# Side-chain changes in a minibinder against an MPN domain-containing protein

The target was an MPN domain-containing protein from Eubacteriales.

Target sequence: MMAATHDGHRKRMRERFRISGLEGFSEHEVLELILFYGRTRGNVNDTAHALMDVFGSLPRVLEASPEQLMLIDGIGEESATLLSLILPLFRRYSDEVNQVRSKLESRQVTLDYCRTMMAGYRREQFYVICLTADGSIICNRKVTEGTLSAVTAYPRLVLEAALNSNAHSVVLCHNHPGGVALPSEDDICTTRYLQQLMEGVGIIVLDHVIVAGNQTYSMAQHGELLHPSEIMRAMVAAAEKPLRK

Starting minibinder: DDDYIEYFKAARKLNKILAKNSALFYRLLRYIIKSLNPVDDDDDEDDEKLEKLIRKRRKYLKEQVSDDDD

Predicted starting complex, target first:
Amino acid sequence: MMAATHDGHRKRMRERFRISGLEGFSEHEVLELILFYGRTRGNVNDTAHALMDVFGSLPRVLEASPEQLMLIDGIGEESATLLSLILPLFRRYSDEVNQVRSKLESRQVTLDYCRTMMAGYRREQFYVICLTADGSIICNRKVTEGTLSAVTAYPRLVLEAALNSNAHSVVLCHNHPGGVALPSEDDICTTRYLQQLMEGVGIIVLDHVIVAGNQTYSMAQHGELLHPSEIMRAMVAAAEKPLRK
Amino acid sequence: DDDYIEYFKAARKLNKILAKNSALFYRLLRYIIKSLNPVDDDDDEDDEKLEKLIRKRRKYLKEQVSDDDD
Repeated sequence: MMAATHDGHRKRMRERFRISGLEGFSEHEVLELILFYGRTRGNVNDTAHALMDVFGSLPRVLEASPEQLMLIDGIGEESATLLSLILPLFRRYSDEVNQVRSKLESRQVTLDYCRTMMAGYRREQFYVICLTADGSIICNRKVTEGTLSAVTAYPRLVLEAALNSNAHSVVLCHNHPGGVALPSEDDICTTRYLQQLMEGVGIIVLDHVIVAGNQTYSMAQHGELLHPSEIMRAMVAAAEKPLRK
Repeated sequence: DDDYIEYFKAARKLNKILAKNSALFYRLLRYIIKSLNPVDDDDDEDDEKLEKLIRKRRKYLKEQVSDDDD
């Protein structure tokens, strides 16, 4: 016996997902697929559209609290819990994937590690990834814990993290939540300053990676890091003569 | 990826210079400390801890030069 038209729609949407994942799904179709497995009252399509109308985007729906979600007709405790589970589950997956990686052996592996490390953060984070000479990860250290003197103390925290771990080299990484994976002028200036400090004590800065969602950007690949010869000349000049005011 | 190889070669030359030239290393040490604390002397304990870490780093650099010469 053929299922009713409503059952047919659910089956066809499930089949689309099985064949192609979420490719071709609109944001409200993603919500429909999820809500098929919740105890959603009423029409799932209408509920998905109401969620989109109220919250404005799929990311905003997934970020909403269960209490906010339950204000939408058709959303009960089960549906709200299911929607609220998505981001924590993704963050947990991302953490476990990175725990398996032990070596940054190429630029692409480095970009992938950085993307996974930054997954799910809503605010800017800055990390120092400390490496051995062969690219094995010693640690990654968050350095954006938050005091107001951060501009001056920030470079000090980066240098201390690398020194305390006996890093041979480091990769710098930060994210632009809701933005684009492109460095600002301040990002470039700060990176070059950090290169001077770190290379001045013989710690190699391999790259600065910027993450925005699923996008990554290597400053080294785009020629935005100083070359070590340029760094040495700048440091020697600065150490011999104070800057004019 | 050729940029990585050239970058490593240049950085290793820099590290050899720092390991072998004490006068340069300690001049850069003073510059780094001053750069990170340009106007305030009230954190002398923190500066002493950082200076100790940097001096320890020089031993690490000397060990790396010895391994590379092999």

All structures and binding outcomes below were computed, not measured.

## 1. Y7→M + A11→N + R27→F

In the starting binder, Y7 hydrogen-bonded to target Q195 and the V205 backbone, both Y7 and A11 touched target I204 and P228, and R27 lay against target A239. The candidate was predicted to bind better and became the incumbent.

M7 met target L206, N11 kept target I204 while hydrogen-bonding to the H168 backbone, and F27 covered target A238 and A239. An amide beside exposed backbone and a ring over small nonpolar residues were plausible benefits, although no change was tested alone.

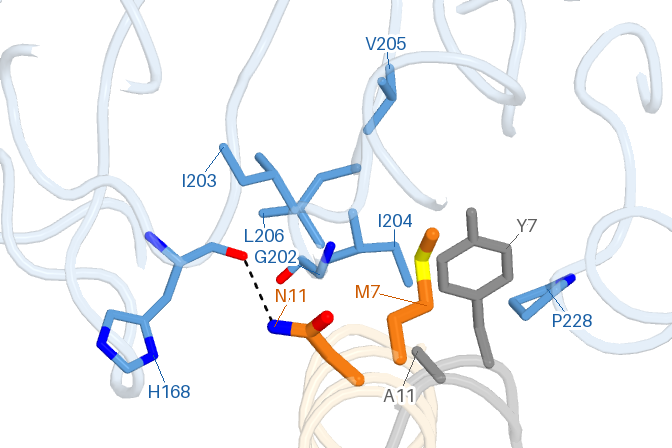
Y7→M + A11→N near target H168, I204, L206 and P228, with old side chains gray, new ones orange and target residues blue. Here and below, any dashes link polar atoms that lie close in one sampled model; only those that persist from model to model count as bonds in the text.

## 2. F27→A + K34→L + L36→D

Binder F27 covered target A238 and A239, K34 had no stable partner, and L36 sat among target P155, R156, Y193 and L197. A large predicted loss followed, and the incumbent stayed.

The binder shifted, its A27 and L34 made no lasting contact, and D36 retained only target Y193. Removing the ring and placing a carboxylate in a largely nonpolar site probably both cost hydrophobic contact.

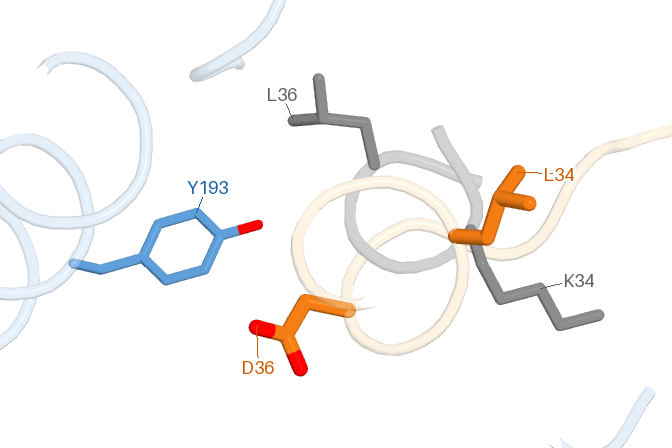
L36→D + K34→L with target Y193, the old binder overlaid on the new pose.

## 3. F27→Y + D46→W + R57→W

Binder F27 touched target A238 and A239, and the D46 backbone hydrogen-bonded to target R156. Binder R57 lay along target L163 and I203, hydrogen-bonding to the backbone of A167, V201 and G202. The combination was computed to be unfavorable and was dropped.

Y27 kept only target A239, while W46 added side-chain contact with target R156. W57 touched more of the target but retained only the bond to V201. Extra surface apparently could not replace arginine's ability to donate hydrogen bonds in several directions.

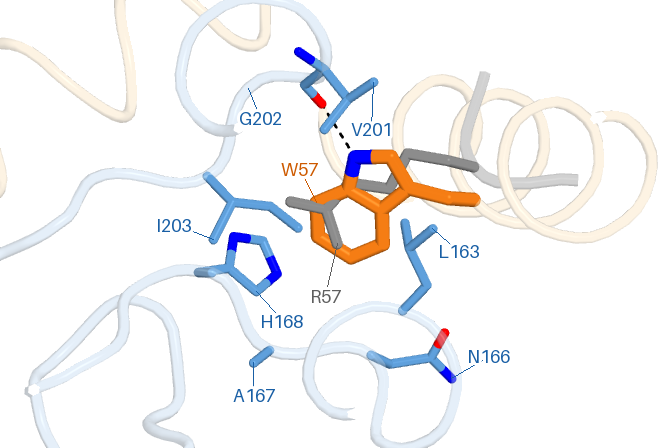
R57→W beside target L163, A167, V201 and G202.

## 4. D2→E + Y4→E + D47→K

Binder D2 had no regular partner, Y4 touched target L104 through R107 and L206 while hydrogen-bonding to T110, and binder D47 formed a salt bridge with target R156. Predicted binding was about the same, so the incumbent remained.

E2 and E4 made no persistent contact, and K47 only grazed target R156. Binder D1 gained a salt bridge with target R107. Either such adjustments compensated, or the lost contacts had contributed little.

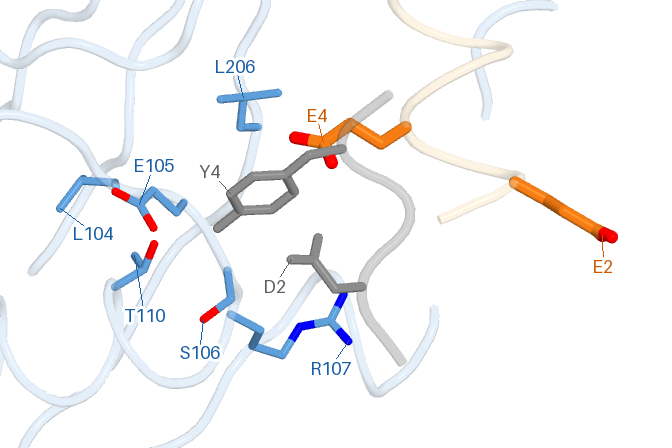
Y4→E + D2→E with target L104, R107, T110 and L206.

## 5. N15→H + I32→Y

Binder N15 hydrogen-bonded to the backbone of target G202, and I32 rested on target L197 and G200. This candidate was predicted to bind far more weakly and was discarded.

H15 kept the backbone bond and added another to target E199, while Y32 bonded to target Q196 but left G200. The new hydrogen bonds did not explain the loss; possibly the larger rings fitted poorly so near the target backbone.

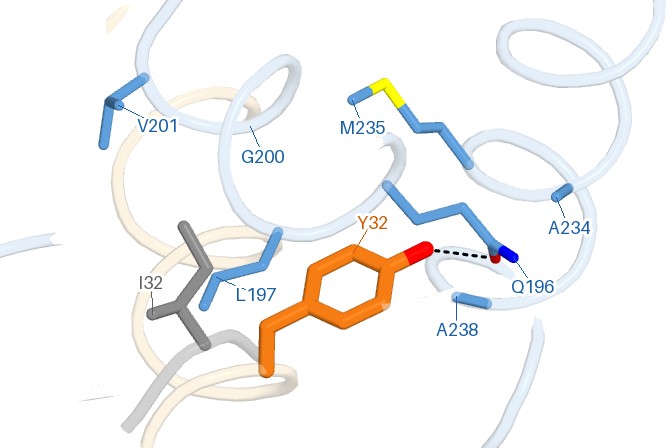
I32→Y near target Q196, L197 and G200.

## 6. L14→I + R57→L

Binder L14 touched target E199, G202 and M232, while R57 bonded to the target backbone at A167, V201 and G202. The changes were computed to be strongly unfavorable and were not kept.

The binder could not be placed reliably, leaving its contacts unknown. Leucine's side chain cannot donate hydrogen bonds, which made position 57 the likelier cause, though β-branched I14 may also have strained its helix.

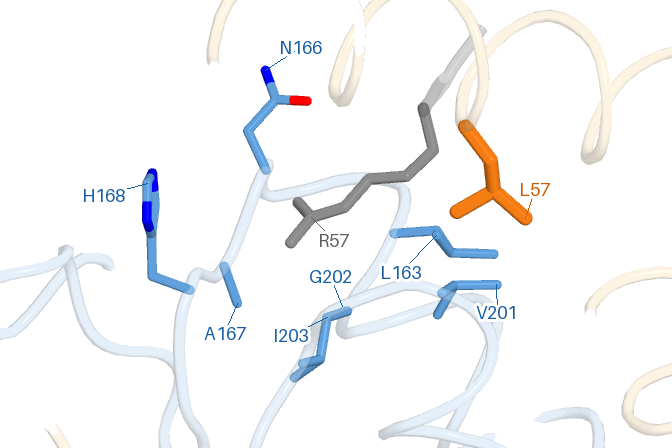
R57→L overlaid on the earlier pose, near target A167, V201 and G202.

## 7. L18→F + L50→V

Binder L18 contacted target V201, and L50 contacted target L159. The pair produced a large predicted loss, leaving the incumbent in place.

F18 still touched target V201, whereas V50 met target R156 and E160 instead of L159. The shorter valine may have fallen short of its hydrophobic partner, or the phenylalanine may have crowded its surroundings.

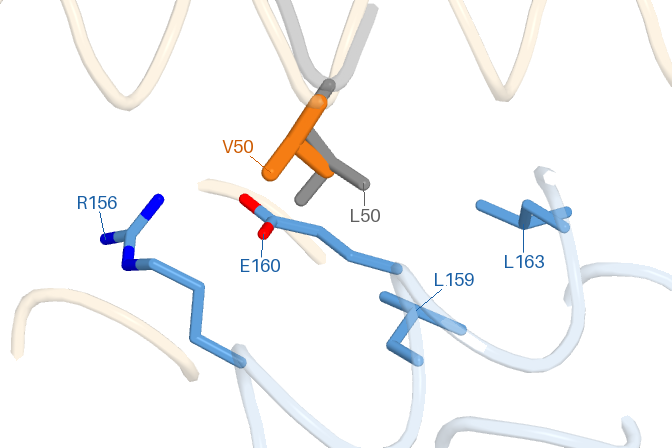
L50→V beside target R156, L159, E160 and L163.

## 8. N11→R + L18→M + D47→E

Binder N11 bonded to the target H168 backbone and touched I204; binder L18 met target V201, and D47 paired with target R156. The candidate was predicted to bind much worse and was set aside.

R11 still hydrogen-bonded to target H168, but no longer to its backbone. M18 touched target G200 and V201, E47 had no stable partner, and binder Y4 lost target E105 through R107. The long arginine may have displaced the first helix. The missing salt bridge seemed a weaker explanation, since candidate 4 had tolerated its loss.

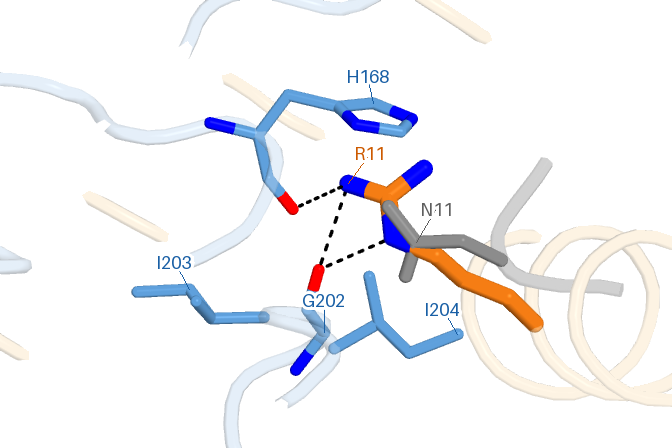
N11→R near target H168, G202 and I204.

## 9. Y31→Q + L36→K + R57→D

Binder Y31 brushed target Q196 and A238, L36 occupied the site around target Y193 and L197, and R57 held the target backbone at A167, V201 and G202. The predicted loss was large, and none of the changes was retained.

No dependable binding geometry emerged. Lysine presumably brought charge into a nonpolar site, while aspartate would have faced backbone carbonyls without a hydrogen to donate.

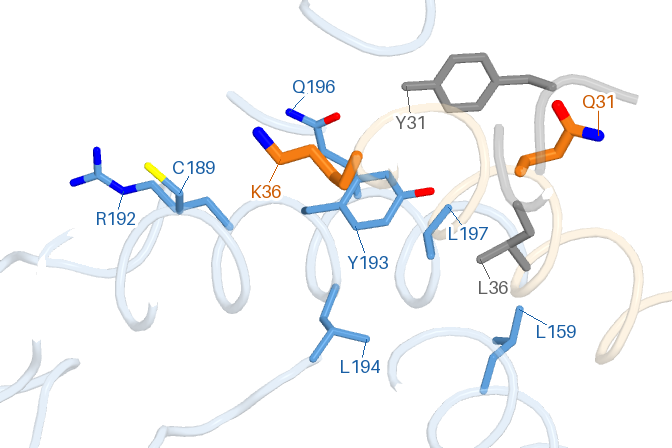
L36→K + Y31→Q overlaid on the earlier pose, near target Y193, Q196 and L197.

## 10. A10→L + L14→S

Binder A10 lacked a consistent contact, while L14 lay against target E199, G202 and M232. The result was a predicted gain, and both changes entered the incumbent.

L10 lightly touched target H227, P228 and S229, and S14 skimmed target E199 and M232. Elsewhere, binder N11 gained a bond to the target G202 backbone, L18 reached target M232, and L24 reached target V236. Redistributing bulk along the first helix may have let these residues settle closer.

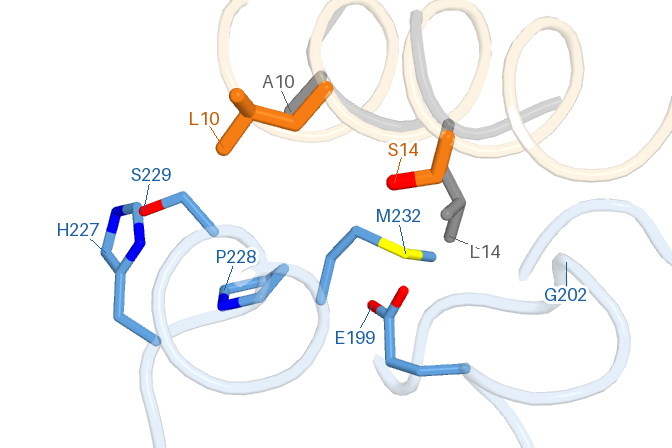
A10→L + L14→S near target E199, H227, P228 and M232.

## 11. D1→S + D40→E + Y60→F

Binder D1 touched target S106 and bonded to the R107 backbone, while binder loop residue D40 had no stable partner. Binder Y60 lay against target N166 and H168, hydrogen-bonding to the latter. The changes were computed to be roughly neutral and were not adopted.

S1 grazed target E105 and S106, E40 stayed unengaged, and F60 preserved the ring contacts. The tyrosine hydroxyl thus appeared dispensable.

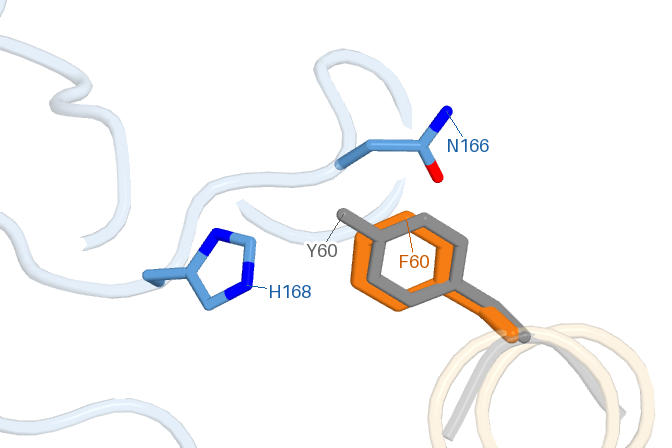
Y60→F beside target N166 and H168.

## 12. A23→G + L36→V

Binder A23 made no lasting contact, whereas L36 touched target P155, R156, Y193 and L197. Binding was predicted to be far weaker, and the incumbent stood.

G23 remained unengaged, and V36 lost target Y193 and L197. Valine was probably too short to span the site, although glycine could also have destabilized the second helix.

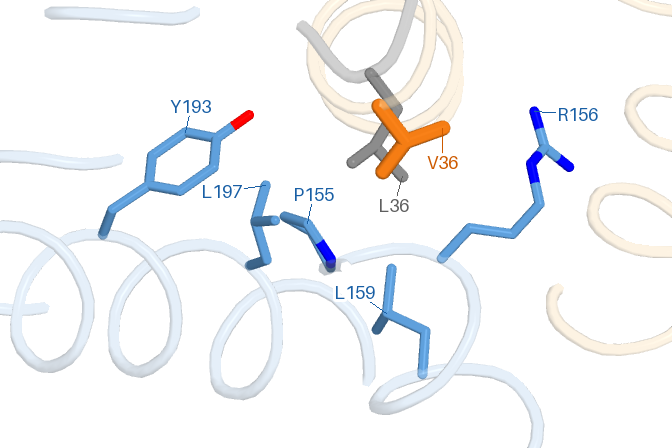
L36→V among target P155, R156, Y193 and L197.

## 13. L28→E + N37→D + L53→Y

Binder L28 rested on target G200 and M235, N37 brushed target R156, and L53 met target E160, L163 and N164. This set was computed to be highly unfavorable and was rejected.

The placement was too uncertain to assign contacts. Burying a glutamate at position 28 or crowding position 53 with a ring could each have disrupted the interface.

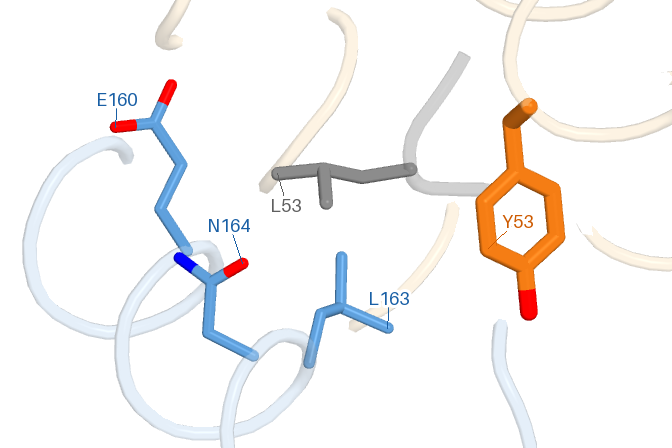
L53→Y overlaid on the earlier pose, near target E160, L163 and N164.

## 14. D1→S + D40→E

Binder D1 contacted target S106 and the R107 backbone, and binder D40 had no regular partner. Predicted binding was essentially unchanged, so the incumbent was kept.

Neither new residue engaged the target consistently, suggesting that the N-terminal contact mattered little. Candidate 11 differed only by Y60→F and fared similarly, supporting that change's neutrality.

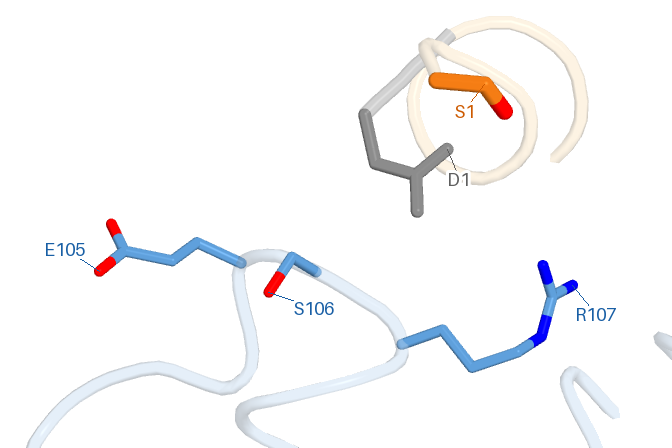
D1→S near target E105, S106 and R107.

## 15. L24→F + L50→W

Binder L24 touched target V236, and L50 lay against target R156 and L159. The candidate was predicted to bind far worse and was not carried forward.

F24 traded target V236 for M235, A238 and A239, while W50 added target E160 and L163. Binder Y4 lost target L104, E105 and R107, although new polar contacts formed elsewhere. The contacts gave no clear explanation, but the bulky rings may have disturbed how the helices sat.

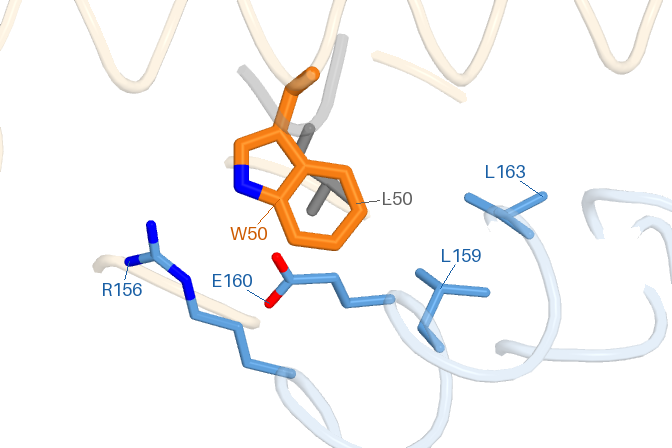
L50→W beside target R156, L159, E160 and L163.

## Final design and what the predictions favored

Candidate 10 was the best overall, carrying Y7→M + A10→L + A11→N + L14→S + R27→F. It was predicted to bind far better than the starting design, with a confidently modelled interface.

Final sequence: DDDYIEMFKLNRKSNKILAKNSALFYFLLRYIIKSLNPVDDDDDEDDEKLEKLIRKRRKYLKEQVSDDDD

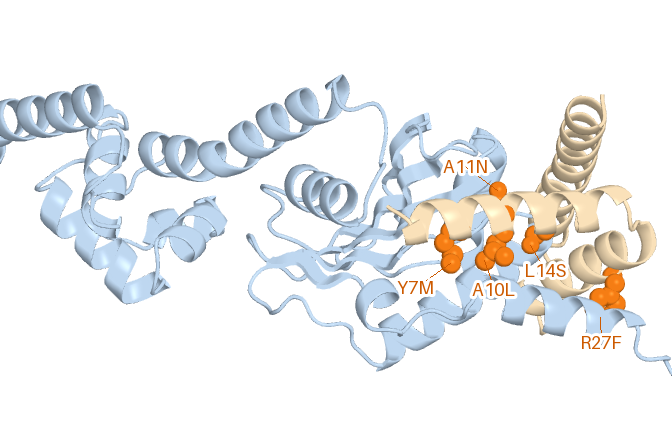
The final complex, with the target pale blue, the binder pale orange and side chains differing from the start as orange spheres.

The predictions favored medium-sized aliphatic side chains across the interface: binder L36 against target Y193 and L197, L50 against target L159, L53 against target L163, and L18, L28 and I32 around target G200 and V201. Every candidate that shortened, charged or otherwise replaced these had a large predicted loss, although each carried several changes.

The favored polar contacts were to the target backbone, from binder R57 to target A167, V201 and G202, and from binder N11 to target H168 and G202. Predicted gains also accompanied nonpolar M7 and L10 near target P228, a small S14, and F27 over target A238 and A239. Binder positions 1, 2, 4, 40, 47 and 60 tolerated at least some substitution.

Overall, the predictions favored keeping the arginine and asparagine at their backbone sites and preserving a close hydrophobic fit, while avoiding charge or bulky rings in place of the central aliphatic residues, even where a ring added contacts.